The target is a thioesterase from Pseudomonadales.

Target sequence: MELGMTLEEITSEGLIVRLPYSDKIVGNPDTGVIHGGAITSLMDQSCGLAVAQAIAPDFDITPTIDLRIDYMKPAEPGKDVYAYVEAYRKTRSVVFARGVAYQTNREDPIAHCVANFMRMGLSKVPWKSNKKDEGAAQ

Starting binder: MSKKEIVAILAAEMAVFQLKQFGFDDDEEVFDAVFNVLKRNGSLNFDDSADFGDFIIELSARGKSKDRYKITVRVRRKYQ

The predicted pose of the binder on its target:
């Protein structure tokens, strides 16, 4: 499912991501209420971006280990959803991220999220090859 | 690490995610395509795109202030 996310703000502390309201993420067409899965996807993707920021300039594949979301209230139909996310702890093998989903302000969130991401330890640029004739032989 | 490199990493991650929604799984060439767009644009204020096989990766960047950026990445199929 396409979510149409926009990275609204990049700062040294964290990121703000916008999930535009659209009929593609509506769960109940009668009320306009969005799928709970859209909020889950927003937070997983946003926290993953925060992890990518925290481990830069190292590049690594960081699959999600765990994602816990507390849904506090339903999103108002017809309004965008924002995520504020940050990486708050980085170890050798795991990066910890947290964030909130909100519509009006971050102090009145619709959901709270904590997530963990695995560091594979393979700090590689995936486009690089050690073959003489790049790309031709894989 | 430069602000341009961080923006490139984040934009590439967004493009990778969207390409996976179309069933594409190859991350390394996506990074190349996104980095090339950022290199050919002299600043973080542009609208541009990259051909990527059967896809177009549309990128938009706006530097708003000291360390505030707005990044939009949209992947769509190229129609033949």
């Amino acid at each position: 499912m396409e979510l149409g996310m926009t990275l609204e703000e990049i700062t040294s502390e964290g990121l703000i991501v916008r999930l535009p309201y659209s009929d593609k993420i509506v769960g109940n067409p009668d009320t306009g209420v969005i799928h709970g899965g859209a909020i889950t996807s927003l937070m997983d993707q946003s926290c993953g971006l925060a992890v990518a920021q925290a481990i830069a300039p190292d590049f690594d594949i960081t699959p999600t280990i765990d994602l816990r979301i507390d849904y506090m209230k339903p999103a108002e139909p017809g309004k965008d959803v924002y995520a504020y996310v940050e990486a708050y702890r980085k170890t050798r093998s795991v990066v910890f991220a947290r964030g909130v989903a909100y519509q009006t302000n971050r102090e009145d969130p619709i959901a709270h999220c904590v997530a963990n991401f695995m560091r594979m330890g393979l700090s590689k640029v995936p486009w690089k090859s050690n073959k003489k004739d790049e790309g031709a032989a894989q | 690490m430069s602000k341009k490199e961080i923006v490139a990493i984040l934009a590439a991650e967004m493009a990778v995610f969207q390409l996976k929604q179309f069933g594409f799984d190859d991350d390394e060439e996506v990074f190349d395509a996104v980095f090339n767009v950022l290199k050919r644009n002299g600043s973080l204020n542009f609208d541009d795109s990259a051909d990527f096989g059967d896809f177009i990766i549309e990128l938009s960047a706006r530097g708003k202030s000291k360390d505030r950026y707005k990044i939009t990445v949209r992947v769509r199929r190229k129609y033949q």

All the structures and binding outcomes here come from computer models; none is an experimental measurement.

## Mutant 1

The binder gets tryptophan in place of Leu10, leucine in place of Phe17, lysine in place of Glu28 and leucine in place of Ile71. It ranks far lower than the starting design, which stays the baseline.

The model cannot place this mutant reliably, so there are no new contacts to inspect. Leu10 originally sits among target Leu7, Ile10, Leu49 and Gln53. Tryptophan may be too bulky there, but any of the four mutations could contribute.

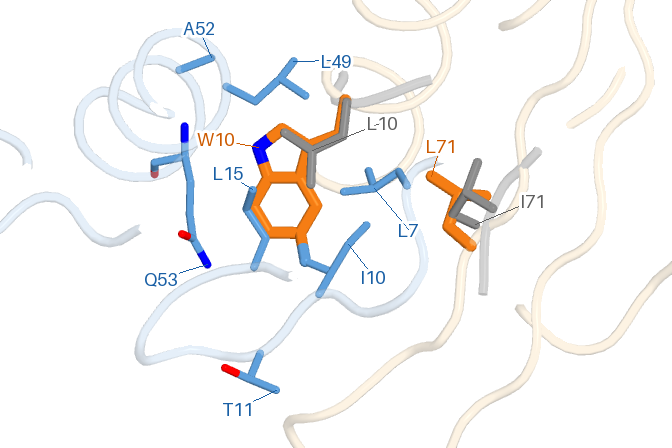
Tryptophan in place of Leu10 and leucine in place of Ile71 near target Leu7, Ile10 and Leu49, with old side chains gray, new ones orange and target residues blue. The close-ups each come from a single predicted structure, whose polar contacts are dashed; some don't hold up in repeat predictions, and the text doesn't count them.

## Mutant 2

With leucine in place of Ile6 and glutamine in place of Phe17, both in the first helix, predicted binding strengthens greatly. This becomes the baseline.

Ile6 only grazes target Ile10, whereas Leu6 rests against target Gln53. Gln17 keeps phenylalanine's contact with target Gln45 and adds a hydrogen bond to its backbone, which an amide can form and a phenyl ring cannot. Binder Ile9 and Ala12 also gain target Phe59, and binder Phe31 gains target Trp127. Either mutation, or both, may be responsible.

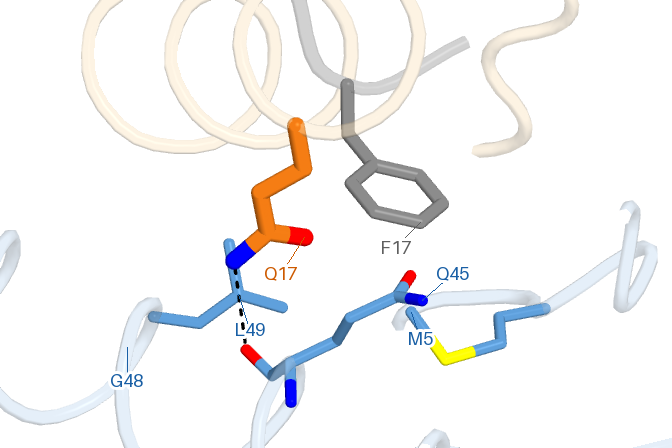
Glutamine in place of Phe17, with target Gln45, Gly48 and Leu49.

## Mutant 3

This one has threonine in place of Lys3, phenylalanine in place of Leu10, isoleucine in place of Glu28 and phenylalanine in place of Asp67. It is far inferior by the score and is dropped.

Phe10 gives up leucine's contacts with target Ile10, Leu15, Ala52 and Gln53, turning toward target Met5, Thr6 and Val17. The binder moves, and its Ile9 loses target Ala56 and Pro57. Thr3 and Ile28 add only glancing contacts, and Phe67 keeps the existing backbone bond. As with tryptophan, I suspect a ring fits position 10 poorly.

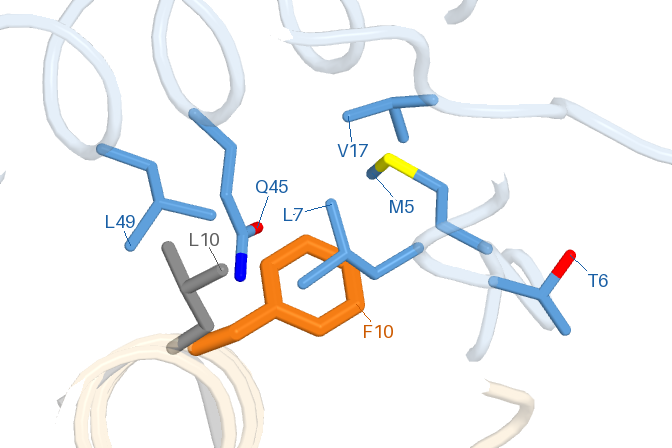
Phenylalanine in place of Leu10 near target Met5, Leu7 and Val17, with the old binder overlaid on the new pose.

## Mutant 4

Glutamate in place of Gln21 and glutamate in place of Asp32 leave the ranking essentially unchanged, so the baseline stands.

Either residue at 21 just brushes target Met1, Glu2 and Gln45, and position 32 has no lasting contact. Both seem too peripheral for these conservative swaps to matter.

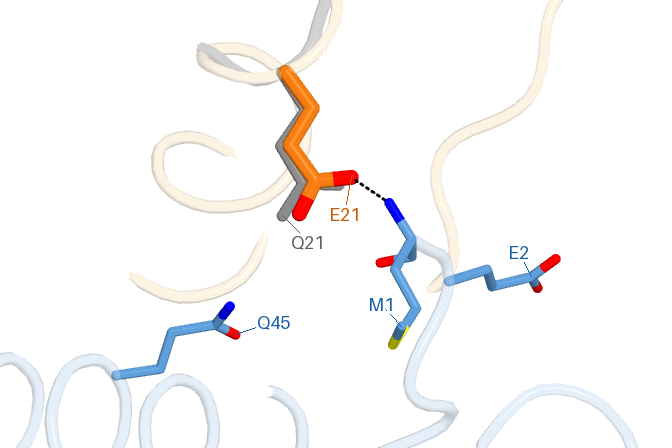
Glutamate in place of Gln21, with target Met1, Glu2 and Gln45.

## Mutant 5

The mutations are tryptophan in place of Glu13, tyrosine in place of Met14, alanine in place of Glu28 and glutamate in place of Asp67. They are predicted to weaken binding sharply and are not kept.

Trp13 trades target Ala52 for Phe59, and Tyr14 adds hydrogen bonds to the backbone of target Met5 and Thr6. The binder is displaced, though: residue 67 switches its backbone bond from target Ile10 to Ser12, and binder Leu6 and Ile9 lose partners. Two adjacent large rings may keep the helix from seating as before.

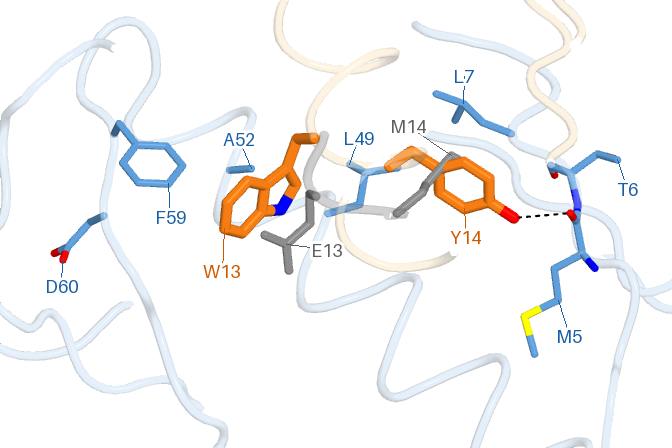
Tyrosine in place of Met14 and tryptophan in place of Glu13, with target Met5, Thr6, Leu49 and Phe59.

## Mutant 6

The first helix takes methionine in place of Ile9, arginine in place of Ala12, leucine in place of Glu13 and methionine in place of Gln17. The result ranks lower and is discarded.

Met9 reaches target Trp127, but it and Leu13 both lose target Ala52. Arg12 touches target Phe59, as alanine does. Met17 lies against target Gln45 and Leu49 without glutamine's hydrogen bond, a plausible cost that these data cannot isolate.

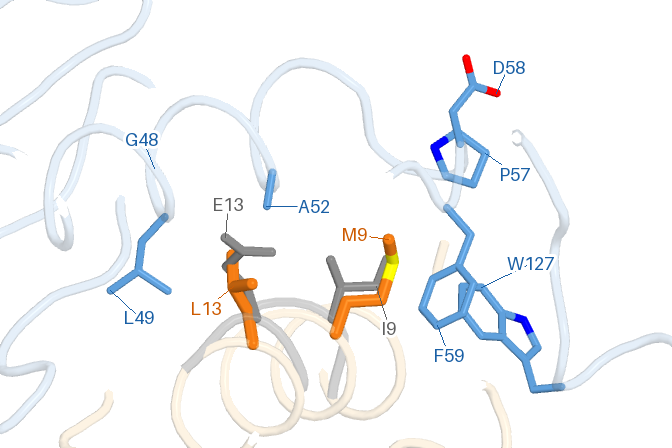
Methionine in place of Ile9 and leucine in place of Glu13, with target Leu49, Ala52, Phe59 and Trp127.

## Mutant 7

Histidine in place of Glu5, together with isoleucine in place of Glu13, scores about level with the baseline. Neither is adopted.

His5 finds target Trp127, and Ile13 keeps target Leu49 while exchanging Ala52 for Phe59. Binder Val16 gains target Ile61, but binder Ile9 loses target Phe59. The packing looks redistributed, and position 13 apparently does not require a charge.

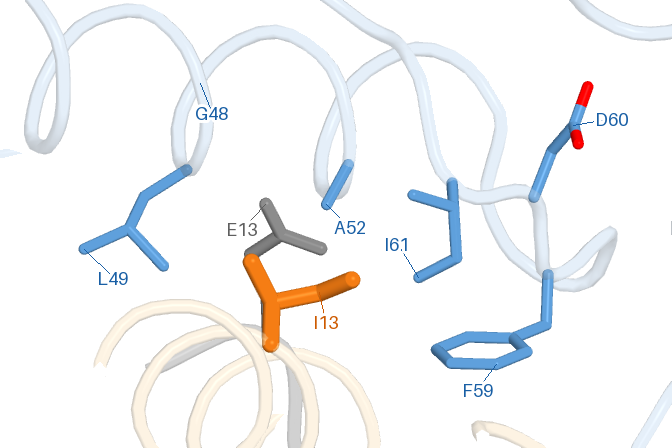
Isoleucine in place of Glu13, with target Leu49, Ala52 and Phe59.

## Mutant 8

With phenylalanine in place of Met14 and asparagine in place of Glu28, predicted binding hardly changes. The baseline is retained.

Phe14 keeps target Leu7 and Leu49 and adds Met5 and Thr6, while Asn28 only skims the target. The binder shifts, its Gln18 gaining a hydrogen bond to target Gln45 as its Leu6, Ile9 and Leu10 shed contacts. A ring at 14 is therefore tolerable, and cannot by itself explain mutant 5.

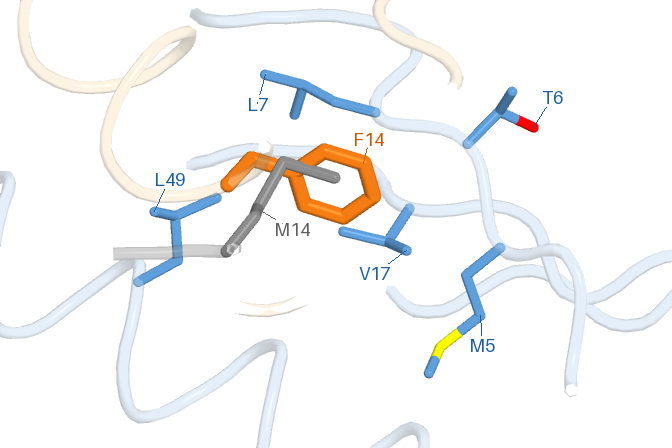
Phenylalanine in place of Met14, with target Met5, Thr6, Leu7 and Leu49.

## Mutant 9

Here the binder carries isoleucine in place of Leu10 and alanine in place of Gln17. It ranks much lower and is set aside.

Binder Ile10 still meets target Leu7, Ile10 and Leu15, but swaps Ala52 and Gln53 for Leu49. Ala17 loses the hydrogen bond and scarcely reaches target Gln45. Isoleucine branches closer to the backbone than leucine, so shape may matter, although the lost bond could equally explain the drop.

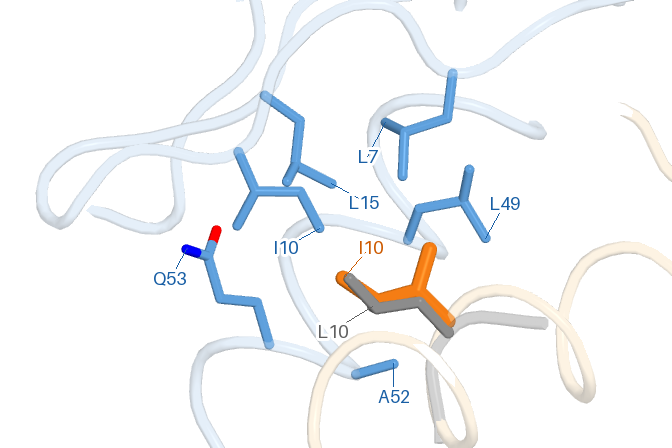
Isoleucine in place of Leu10, with target Leu7, Ile10, Leu15, Ala52 and Gln53.

## Mutant 10

Glutamine in place of Glu5 and glutamine in place of Leu10 give a mutant that is inferior by the score, leaving the baseline as it is.

Gln5 adds contact with target Trp127. Gln10 hydrogen-bonds to target Gln53 and the backbone of Leu49, but loses target Ile10, Leu15 and Ala52. In this largely hydrophobic pocket, polar bonds probably do not repay the lost packing.

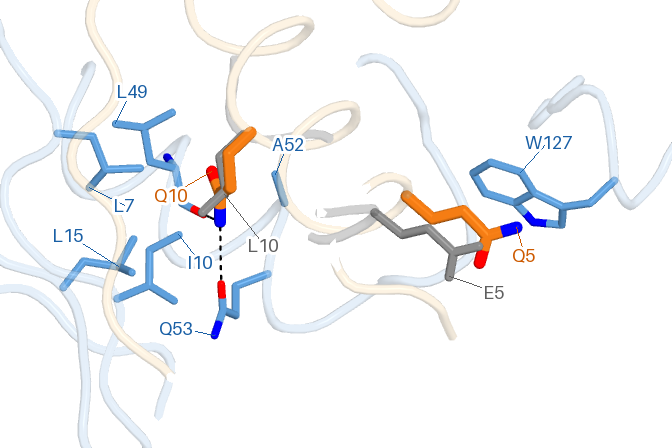
Glutamine in place of both Leu10 and Glu5, with target Leu7, Leu49, Gln53 and Trp127.

## Mutant 11

Valine in place of Glu28 and arginine in place of Lys70 are predicted to strengthen binding. Both enter the baseline.

Glu28, on the second helix, has no stable partner, whereas Val28 nestles against target Phe59, Asp60, Ile61, Leu122 and Lys124. On the binder's third strand, Arg70 forms a salt bridge with target Glu8, though it also approaches the positive target Arg18. Hydrophobic burial and charge pairing could each help, apparently outweighing binder Ile9's loss of target Phe59.

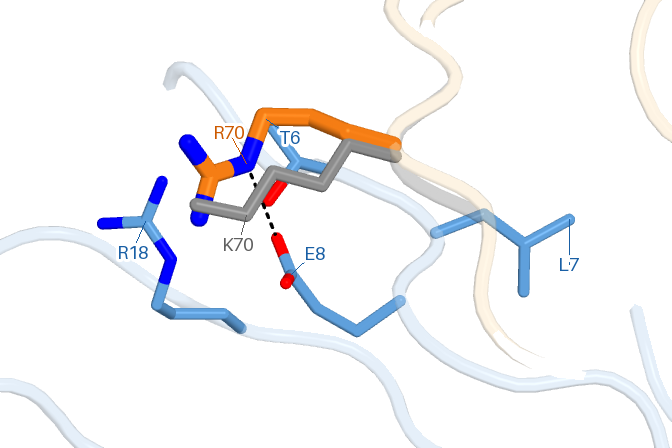
Arginine in place of Lys70, with target Thr6, Glu8 and Arg18.

## Mutant 12

Combining histidine in place of Glu13 with isoleucine in place of Glu29 lowers the ranking, so neither carries forward.

His13 leaves target Leu49 for Phe59 and Ile61, and binder Ile9 and Leu10 lose target Ala52 and Leu15, respectively. Ile29 cannot replace glutamate's salt bridge with target Lys124 and makes no lasting contact. Either the disturbed helix packing or the missing charge pair could be the cost.

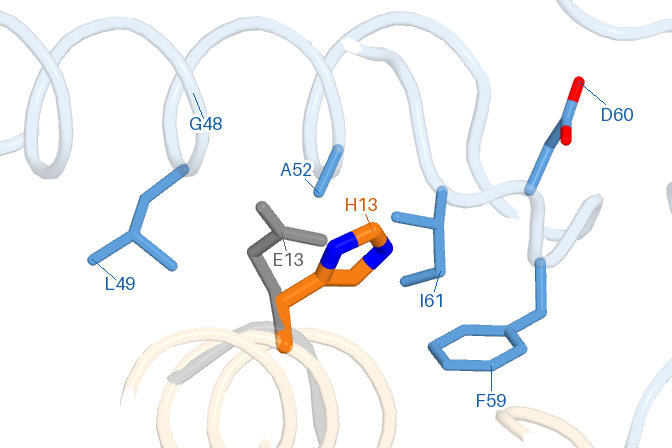
Histidine in place of Glu13, with target Leu49, Ala52, Phe59 and Ile61.

## Mutant 13

Valine in place of Met14, paired with valine in place of Phe35, is predicted to weaken binding substantially. The baseline holds.

Both keep their partners, target Leu49 and Trp127 respectively, so the direct contacts explain little. Elsewhere, binder Ile9, Leu10 and Val28 lose target Ala52, Leu15 and Lys124. Valine is smaller than either original residue and less favorable in a helix, so it may loosen the binder's own structure.

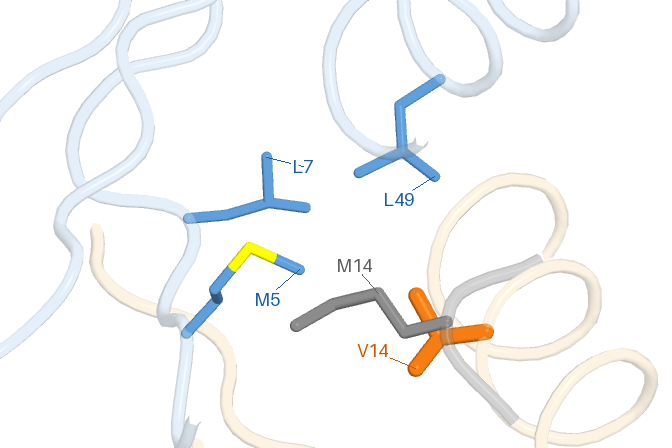
Valine in place of Met14, with target Met5, Leu7 and Leu49.

## Mutant 14

This mutant has glutamine in place of Asp27, leucine in place of Val28, asparagine in place of Asp67 and isoleucine in place of Tyr69. It is superior by the score and becomes the baseline.

Asn67 and Ile69 preserve the backbone bonds to target Ile10 and Glu8, and add contact with target Thr11 and Ile10, respectively. Leu28 keeps valine's partners except Lys124, and Gln27 still only grazes target Ile61. Closer packing along the strand may help, as may removing two negative charges facing an acidic target surface.

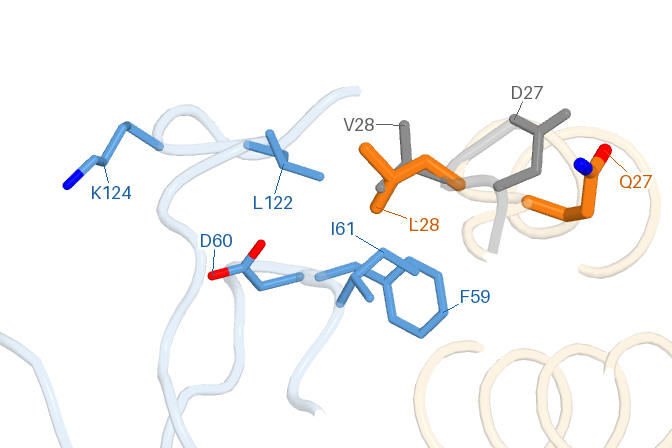
Leucine in place of Val28 and glutamine in place of Asp27, with target Phe59, Asp60, Ile61 and Leu122.

## Mutant 15

With arginine in place of Gln18 and methionine in place of Leu19, the design ranks lower and is passed over.

Arg18 makes a new hydrogen bond to target Gln45, while position 19 stays off the interface. Farther along, binder Asp26 loses target Ile61, and binder Leu28 loses target Asp60 and Leu122. That loosening may outweigh the added bond.

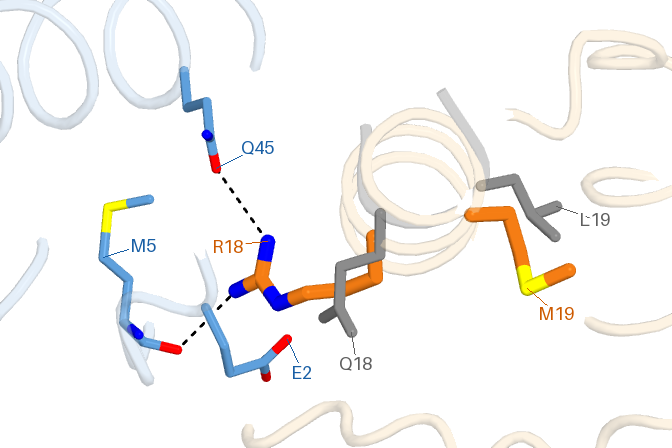
Arginine in place of Gln18 and methionine in place of Leu19, with target Glu2, Met5 and Gln45.

## Mutant 16

Valine in place of Leu28 and glutamate in place of Asp51 make no real difference to the score, so Leu28 stays.

Val28 holds target Phe59 and Ile61 but lets go of Asp60 and Leu122; position 51 is out of contact. Either aliphatic residue seems adequate, suggesting that mutant 14 owes its gain mainly to the other mutations.

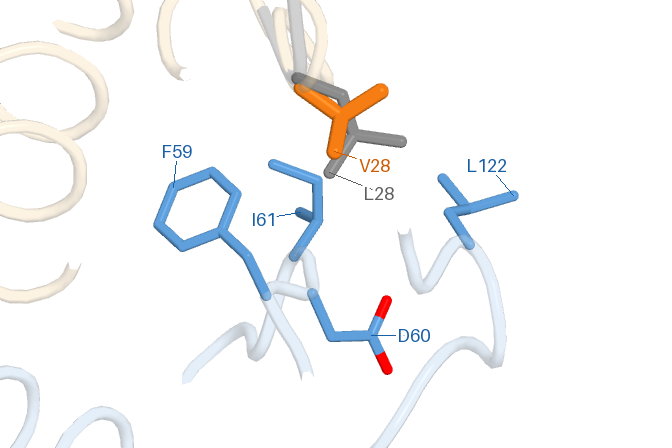
Valine in place of Leu28, with target Phe59, Asp60, Ile61 and Leu122.

## Mutant 17

Arginine in place of Lys3 and arginine in place of Gln18 rank on a par with the baseline and are not adopted.

Arg3 finds no partner. Arg18 hydrogen-bonds to target Gln45 and the backbone of Met5, while binder Asp26 again loses target Ile61. Arg18 brings no benefit in either pairing, and its neutrality here hints that Met19 contributes to the drop in mutant 15.

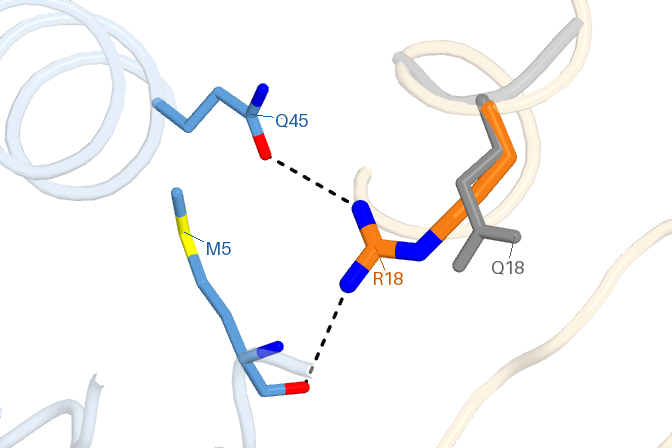
Arginine in place of Gln18, with target Met5 and Gln45.

## Mutant 18

The binder takes aspartate in place of Glu5, leucine in place of Met14, tyrosine in place of Phe31 and histidine in place of Arg70. Predicted binding is about the same, and the baseline remains.

Asp5 makes only faint contacts, and Leu14 covers target Leu49 as methionine does. Tyr31 keeps target Phe59 while trading Trp127 for Val125. His70 touches target Thr6 and Glu8, losing both the salt bridge and the possible repulsion from target Arg18. Those effects may cancel, so the bridge looks dispensable.

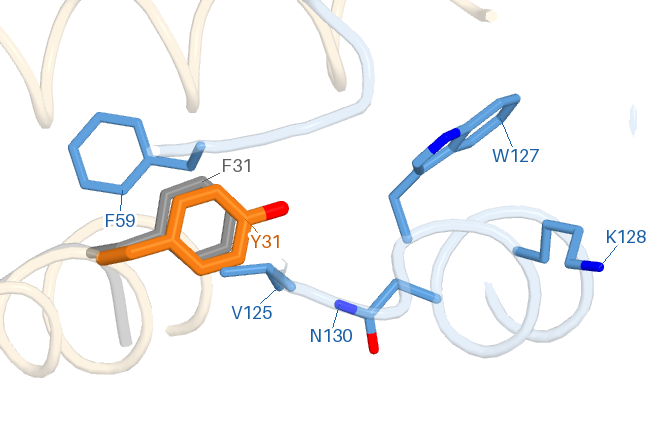
Tyrosine in place of Phe31, with target Phe59, Val125 and Trp127.

## What the predictions favor

The best design is mutant 14, which ranks far higher than the start and has a confidently modelled interface. Its mutated positions are Leu6, Gln17, Gln27, Leu28, Asn67, Ile69 and Arg70.

Final binder: MSKKELVAILAAEMAVQQLKQFGFDDQLEVFDAVFNVLKRNGSLNFDDSADFGDFIIELSARGKSKNRIRITVRVRRKYQ

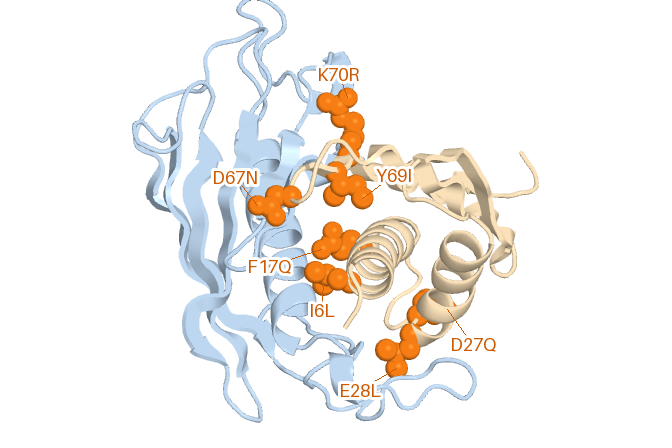
The final complex, with the target pale blue, the binder pale orange and side chains that differ from the start as orange spheres.

Because mutations always come in groups, the preferences at single positions are inferences. On the first helix, the predictions favor leucine at 10, filling the pocket of target Leu7, Ile10, Leu15, Ala52 and Gln53, supported by Leu6 and Ile9. They also favor glutamine at 17, bonded to the backbone of target Gln45. Position 14 accepts methionine, leucine or phenylalanine against target Leu49, and position 13 accepts glutamate or isoleucine.

On the second helix, they favor leucine or valine at 28 against target Phe59 and Ile61, with an aromatic residue at 31. On the strand, binder residues 67, 69 and 71 pair through their backbones with target Ile10, Glu8 and Leu7. Asn67 and Ile69 add packing there, while position 70 is more permissive.

The predictions argue against aromatic, beta-branched or polar replacements for binder Leu10, giving up the hydrogen bond at 17, large rings at both 13 and 14, and valines at both 14 and 35. Extra hydrogen bonds tend to bring no predicted gain when existing hydrophobic packing is lost along the way.